# Side-chain swaps in a nanobody against a Marinobacter DUF2384 protein

The target is a DUF2384 domain-containing protein from Marinobacter.

Target sequence: MATPEESLSVLREKASHEALEMFNGNQDDADRWWNNPVLGLGHKTPVECMETREGIDRVRTLIARLEHGILI

Starting nanobody, numbered sequentially along the chain: EVQLVESGGGLVQPGGSLRLSCAASGFTEDPELMSWVRQAPGKGLEWIGRIIGPDITVYNPSLKSLVTISRDNSKNTLYLQMNSLRAEDTATYYCATIEINENGEYVRYYWGQGTTVTVSS

The two are predicted to dock like this:
């Protein structure tokens, strides 16, 4: 039995959902975040990072880190 | 090194308003995240809200109508405006930030010492 890797489209969907949750479901705020440079991505926009698995993983990790700092 | 100092707490009557300030120093770049958190006597920490990037605010849904968070980057100051205060808003109020580097890695946490708000007749 094989466990396939998740596709880029699935990972992008997860990142999109996670970012939306970070902004309490406010899509306009999420869109602003997606399209502006962020320090934690080396001043790239989150959108720019979505072309590769590595980039998507960096974005998802950053979202988790921004969320984690509030809950602890 | 980043340092955070809250001020503006004190005694206020029910129904009153109060603006808390968090003076920040030691930033080399604007922080990606700054937050307000409170702790009522005998209770755990309660997240109030945060500012992500320069101006995107996200609030605890249960407090959204009662509070406004803003930032004055020219003064490196975060504000918390609270209105229609009630006895249950009595708490120590903290500002906090996490420092994240250009690789997206945690560097450290910063918390202020807190400022106490008492809502009482």
């Amino acid at each position: 039995m094989a466990t396939p890797e998740e596709s880029l489209s699935v990972l992008r969907e997860k990142a999109s959902h996670e970012a939306l949750e970070m902004f309490n479901g406010n899509q306009d705020d999420a869109d602003r975040w997606w399209n502006n440079p962020v320090l934690g991505l080396g001043h790239k926009t989150p959108v720019e990072c979505m072309e590769t698995r590595e980039g998507i993983d960096r974005v998802r990790t950053l979202i988790a880190r921004l969320e984690h700092g509030i809950l602890i | 090194e980043v340092q955070l100092v809250e001020s503006g707490g004190g005694l206020v009557q029910p129904g009153g308003s109060l603006r808390l300030s968090c003076a920040a120093s030691g930033f080399t770049e604007d922080p990606e995240l700054m937050s307000w958190v409170r702790q009522a006597p005998g209770k755990g920490l309660e997240w109030i809200g945060r500012i992500i990037g320069p101006d995107i605010t996200v609030y605890n849904p249960s407090l959204k109508s009662l509070v406004t968070i803003s930032r004055d980057n020219s003064k490196n100051t975060l504000y918390l405006q609270m209105n229609s205060l009630r006895a249950e808003d009595t708490a120590t109020y903290y500002c906090a930030t996490i420092e994240i580097n250009e690789n997206g890695e945690y560097v450290r946490y910063y918390w202020g010492q807190g400022t106490t708000v008492t809502v009482s007749s």

All structures and effects described here come from a prediction model, and none has been measured.

1. The swap I56K, in the nanobody's CDR2, gives a design predicted to bind much more weakly than the starting sequence. I56 rests against target F23, D29, R32 and W33, whereas the lysine variant cannot be placed reliably. A positive charge probably sits poorly beside two aromatic rings and an arginine.

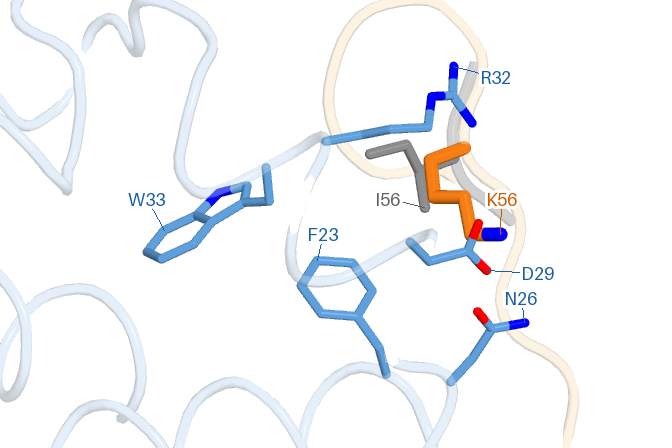
I56K overlaid on the starting pose near target F23, D29, R32 and W33, with the old side chain gray, the new one orange and target residues blue. Here and below, any dashes link polar atoms that lie close in one sampled model; the description keeps to bonds found in a majority of the models.

2. With R50K and I52E together in CDR2, predicted binding is far weaker, and no dependable pose emerges. R50 only grazes target M22 and E67, but I52 lies against target M22 and F23. Burying a carboxylate on this nonpolar patch is a likely cost, although the two swaps are not separated.

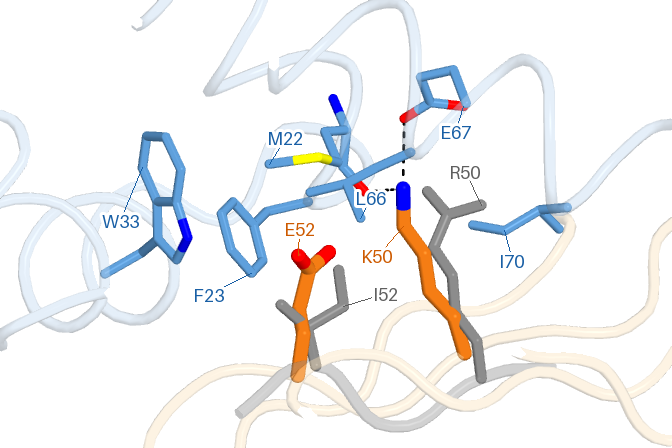
R50K and I52E beside target M22, F23 and E67.

3. Combining D55Y in CDR2 with N101W in CDR3 also weakens predicted binding greatly and leaves the pose uncertain. Tyrosine cannot keep the salt bridge from D55 to target R32, and tryptophan adds bulk where N101 skims target L39 and G40. Either could be responsible.

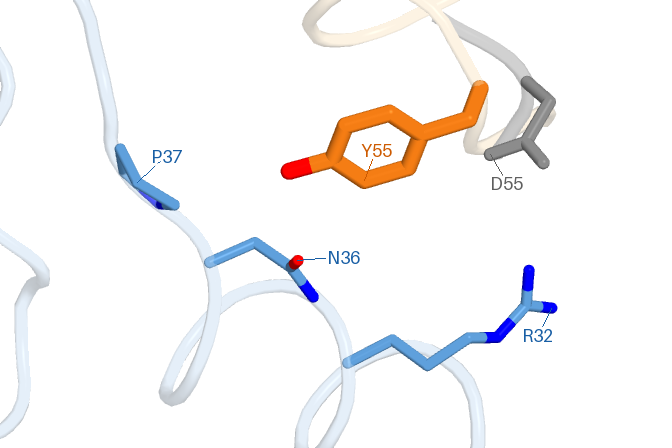
D55Y with target R32, N36 and P37.

4. The design with N101D and R108E, both in CDR3, is predicted to bind more tightly. Position 101 still only brushes target L39 and G40, and position 108 has no lasting contact before or after. Nearby, I98 and V107 settle against target R65, while I100 loses its packing on target L62 and L66, and G104 its backbone hydrogen bond to target G40. Added negative charge may suit a surface bearing arginines, but the direct contacts do not explain the gain. This design becomes the parent sequence, on which new swaps are made.

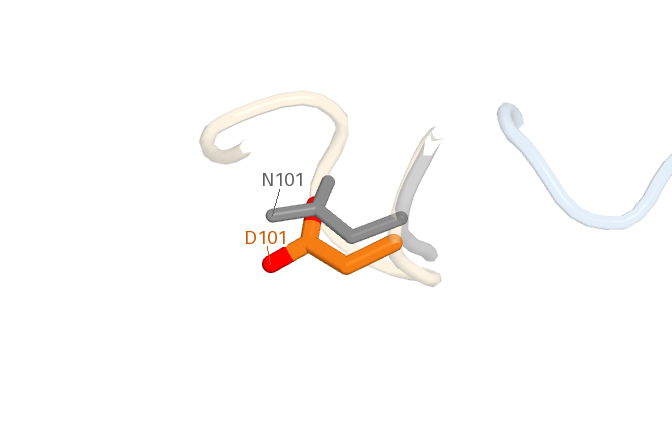
N101D, with no target residue close enough to be drawn.

5. I56Y with Y109V is expected to bind more weakly than the parent sequence. Y56 keeps the isoleucine's partners and adds a hydrogen bond to the backbone of target W33. In CDR3, however, V109 gives up the tyrosine's packing on target G69 and I72, and elsewhere R50 trades its salt bridge with target E67 for other contacts to that residue. The loss cannot be assigned to either swap alone.

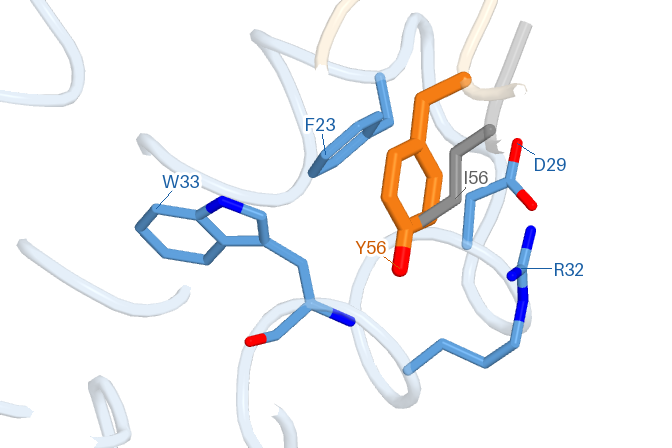
I56Y among target F23, D29, R32 and W33.

6. The CDR1 swaps D30N and L33N leave predicted binding about the same, and are not kept. Position 30 stays at the fringe of target L39, while N33 largely loses the leucine's contact with target L66. I100 regains its packing on target L62 and L66, which may compensate.

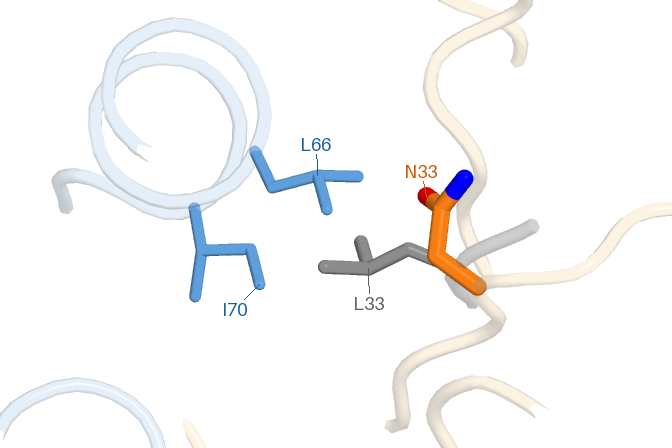
L33N near target L66 and I70.

7. A design carrying S35R in CDR1 and I98V in CDR3 is predicted to bind far more weakly. In the parent sequence, S35 fits against target I70 and I98 against target R65; the variant has no trustworthy pose. Arginine may be too large for the serine's space, though shortening I98 could also contribute.

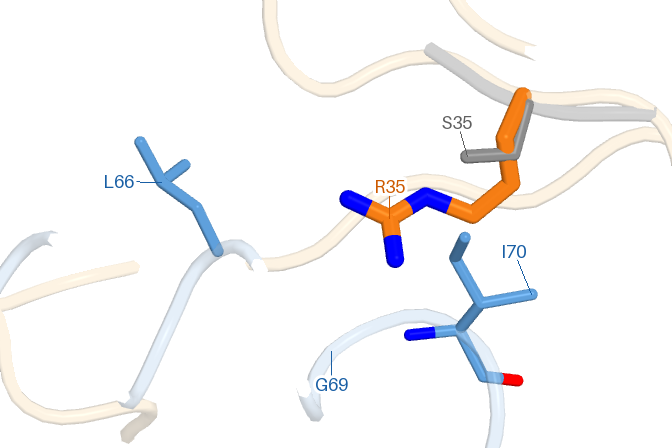
S35R overlaid on the parent pose, with target L66, G69 and I70.

8. V58T and N103R together weaken predicted binding. In CDR2, T58 still meets target F23 but loses the valine's contact with target N24. In CDR3, R103 remains peripheral, near target G40 and R58. A hydroxyl beside an aromatic ring and repulsion between arginines are both plausible costs.

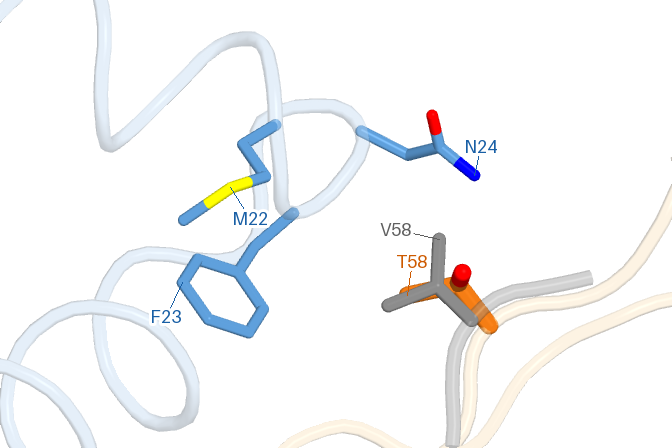
V58T beside target M22, F23 and N24.

9. When L33M accompanies S35R, the nanobody is predicted to bind much more weakly. M33 keeps the contact with target L66 and also reaches target I70, while position 35 moves from target I70 to G69. Both designs containing S35R fare badly, which suggests a need for a small residue there, although neither tests it alone.

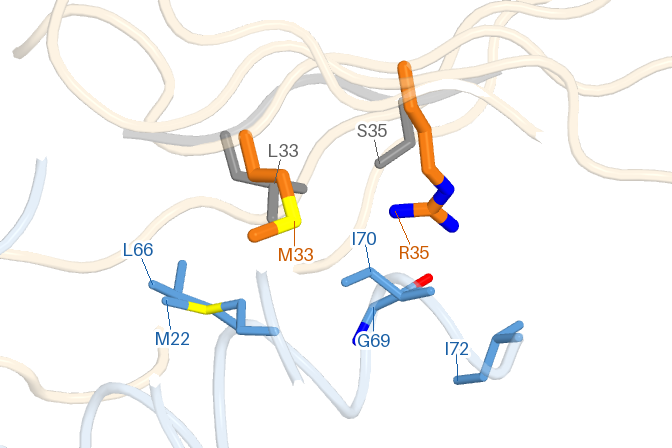
L33M and S35R with target L66, G69 and I70.

10. Predicted binding falls sharply with the CDR3 pair I100T and Y109A. In the parent sequence, I100 lies loosely among target L39, G40, L62 and L66, and Y109 covers target G69 and I72. The variant cannot be positioned with confidence, perhaps because it sheds nonpolar surface at two sites at once.

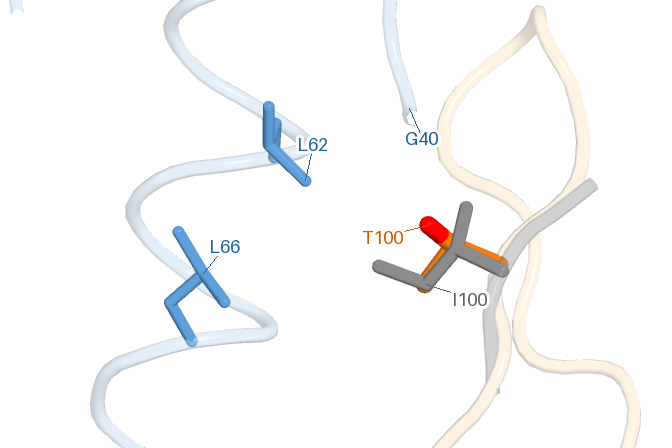
I100T near target G40, L62 and L66.

11. The single CDR2 swap G53N is predicted to make the nanobody bind more tightly. Glycine makes no persistent contact, whereas asparagine forms a hydrogen bond to the backbone of target P37. This added link probably accounts for the gain, and G53N joins N101D and R108E in the parent sequence.

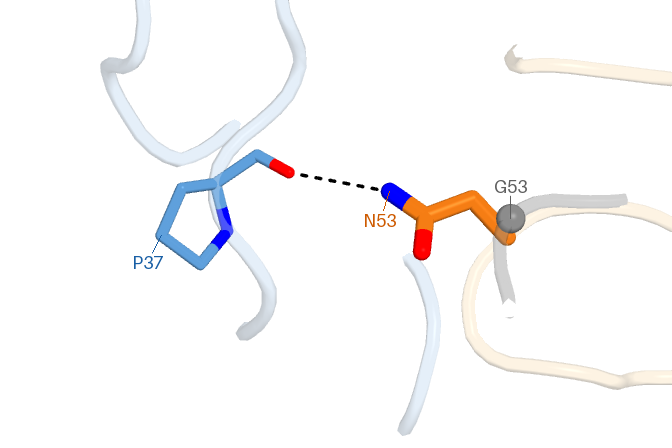
G53N next to target P37.

12. R50I with E102S gives much weaker predicted binding. In the current parent sequence, R50 forms a salt bridge with target E67, bonds to the backbone of target M22 and leans on target I70. I50 instead lies against target L66 and G69. E102 uses its backbone to hydrogen-bond with target G42 and R58, and S102 keeps neither bond. The whole pose shifts, plausibly because polar anchors are lost in both CDR2 and CDR3.

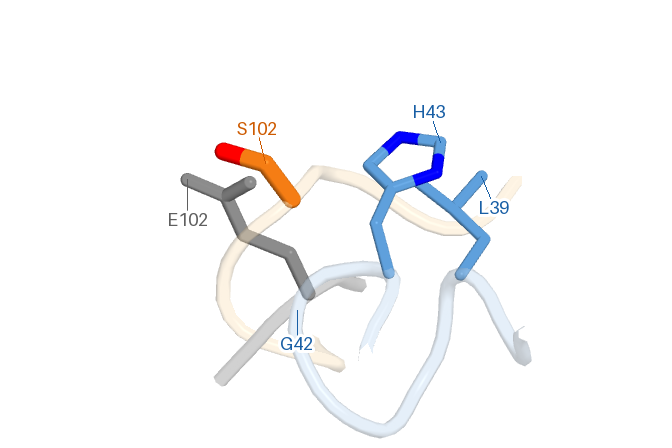
E102S with target L39, G42 and H43.

13. The I52M design is expected to bind about as tightly as the parent sequence, which is retained. Methionine covers target M22 and F23 as isoleucine does, although the bond from N53 to target P37 disappears. Set beside the design containing I52E, this suggests that nonpolar character matters more here than exact shape.

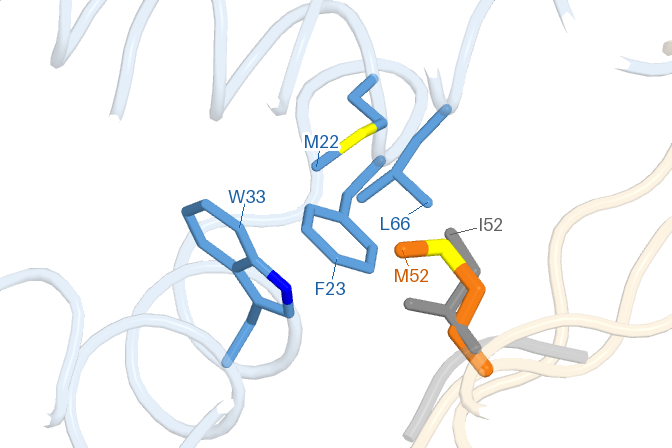
I52M among target M22, F23, W33 and L66.

14. With R50W and T57K in CDR2, the nanobody is predicted to bind far more weakly. Tryptophan replaces the arginine's contacts with packing on target L66, G69 and L71 and a hydrogen bond to the L66 backbone. Position 57 stays marginal, moving from target D29 toward F23. As in the R50I design, the pose shifts, and here I52 loses target F23. R50 may therefore help set the nanobody's orientation.

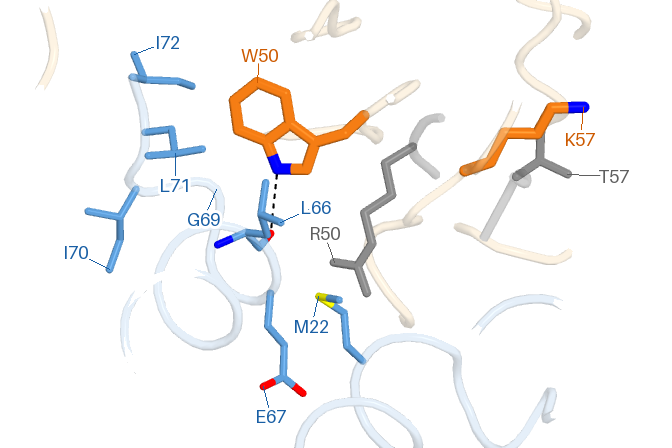
R50W and T57K with target L66, E67, G69 and L71.

15. E29P in CDR1 and E102T in CDR3 produce a large drop in predicted binding. P29 still contacts target L39, and T102 keeps the backbone pairing with target G42 but loses the bond to target R58. Contacts from R50, N53 and I98 to target I70, P37 and R65, respectively, also go. The local changes seem small for such an effect, so altered loop shape may be involved.

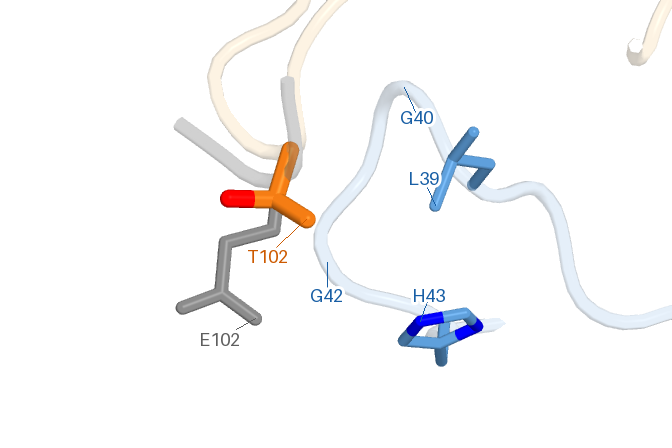
E102T beside target L39, G40, G42 and H43.

16. V58P alone yields a design predicted to bind more weakly. Proline touches target F23 as valine does, while farther away Y109 gains a bond to the backbone of target R65 and E102 loses its bond to target R58. These contacts offer no clear explanation. Proline's rigid ring and missing amide hydrogen may disturb this stretch of CDR2.

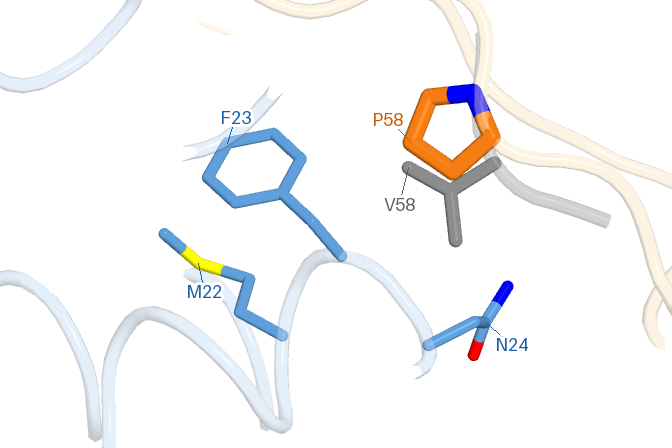
V58P near target M22, F23 and N24.

17. Pairing Y59L in CDR2 with Y109T in CDR3 tightens predicted binding, and both swaps are kept. L59 preserves the hydrogen bond to target N24, which comes from the nanobody's backbone. T109 only skims target G69 and I70, where tyrosine lay against G69. Framework V37 now meets target L71, and R50 packs and hydrogen-bonds with target E67 while releasing target M22 and I70. The gain may reflect this resettling, and neither swap can be credited alone.

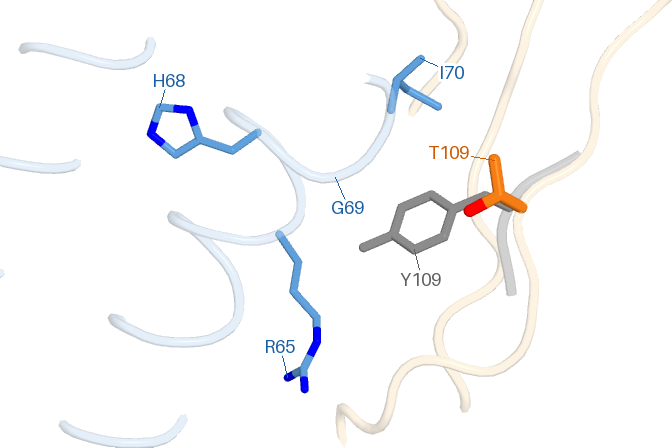
Y109T with target R65, H68, G69 and I70.

The best design of the series carries G53N, Y59L, N101D, R108E and Y109T. It is predicted to bind much more tightly than the starting nanobody, with moderate confidence in the modelled interface.

Final sequence: EVQLVESGGGLVQPGGSLRLSCAASGFTEDPELMSWVRQAPGKGLEWIGRIINPDITVLNPSLKSLVTISRDNSKNTLYLQMNSLRAEDTATYYCATIEIDENGEYVETYWGQGTTVTVSS

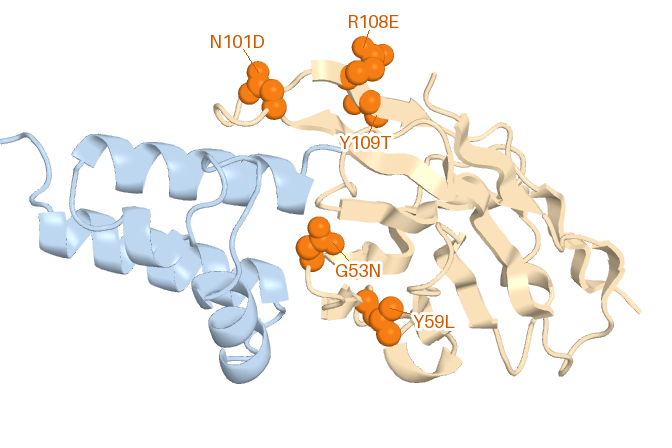
The final complex, with the target pale blue, the nanobody pale orange and side chains that differ from the start as orange spheres.

Against this target, the predictions favor nonpolar CDR2 side chains over target M22, F23 and W33: isoleucine or methionine at 52, isoleucine at 56 and valine at 58. Nanobody L33, I98 and framework V37, W47 and W111 cover a second nonpolar patch at target L66, I70 and L71, although position 33 appears tolerant.

Around these patches, the favored polar residues are arginine at 50 facing target E67, asparagine at 53 and glutamate at 102, whose backbone pairs with target G42. The bond from N53 to target P37 is not evident in the final model, so its role there is less certain. Acidic residues at 101 and 108 are favored as a pair, as are leucine at 59 and threonine at 109.

The predictions disfavor lysine at 56 and proline at 58. On the less direct evidence of paired swaps, they also argue against a charge at 52, arginine at 35, nonpolar replacements for R50, aromatic residues at both 55 and 101, and trimming 100 and 109 together.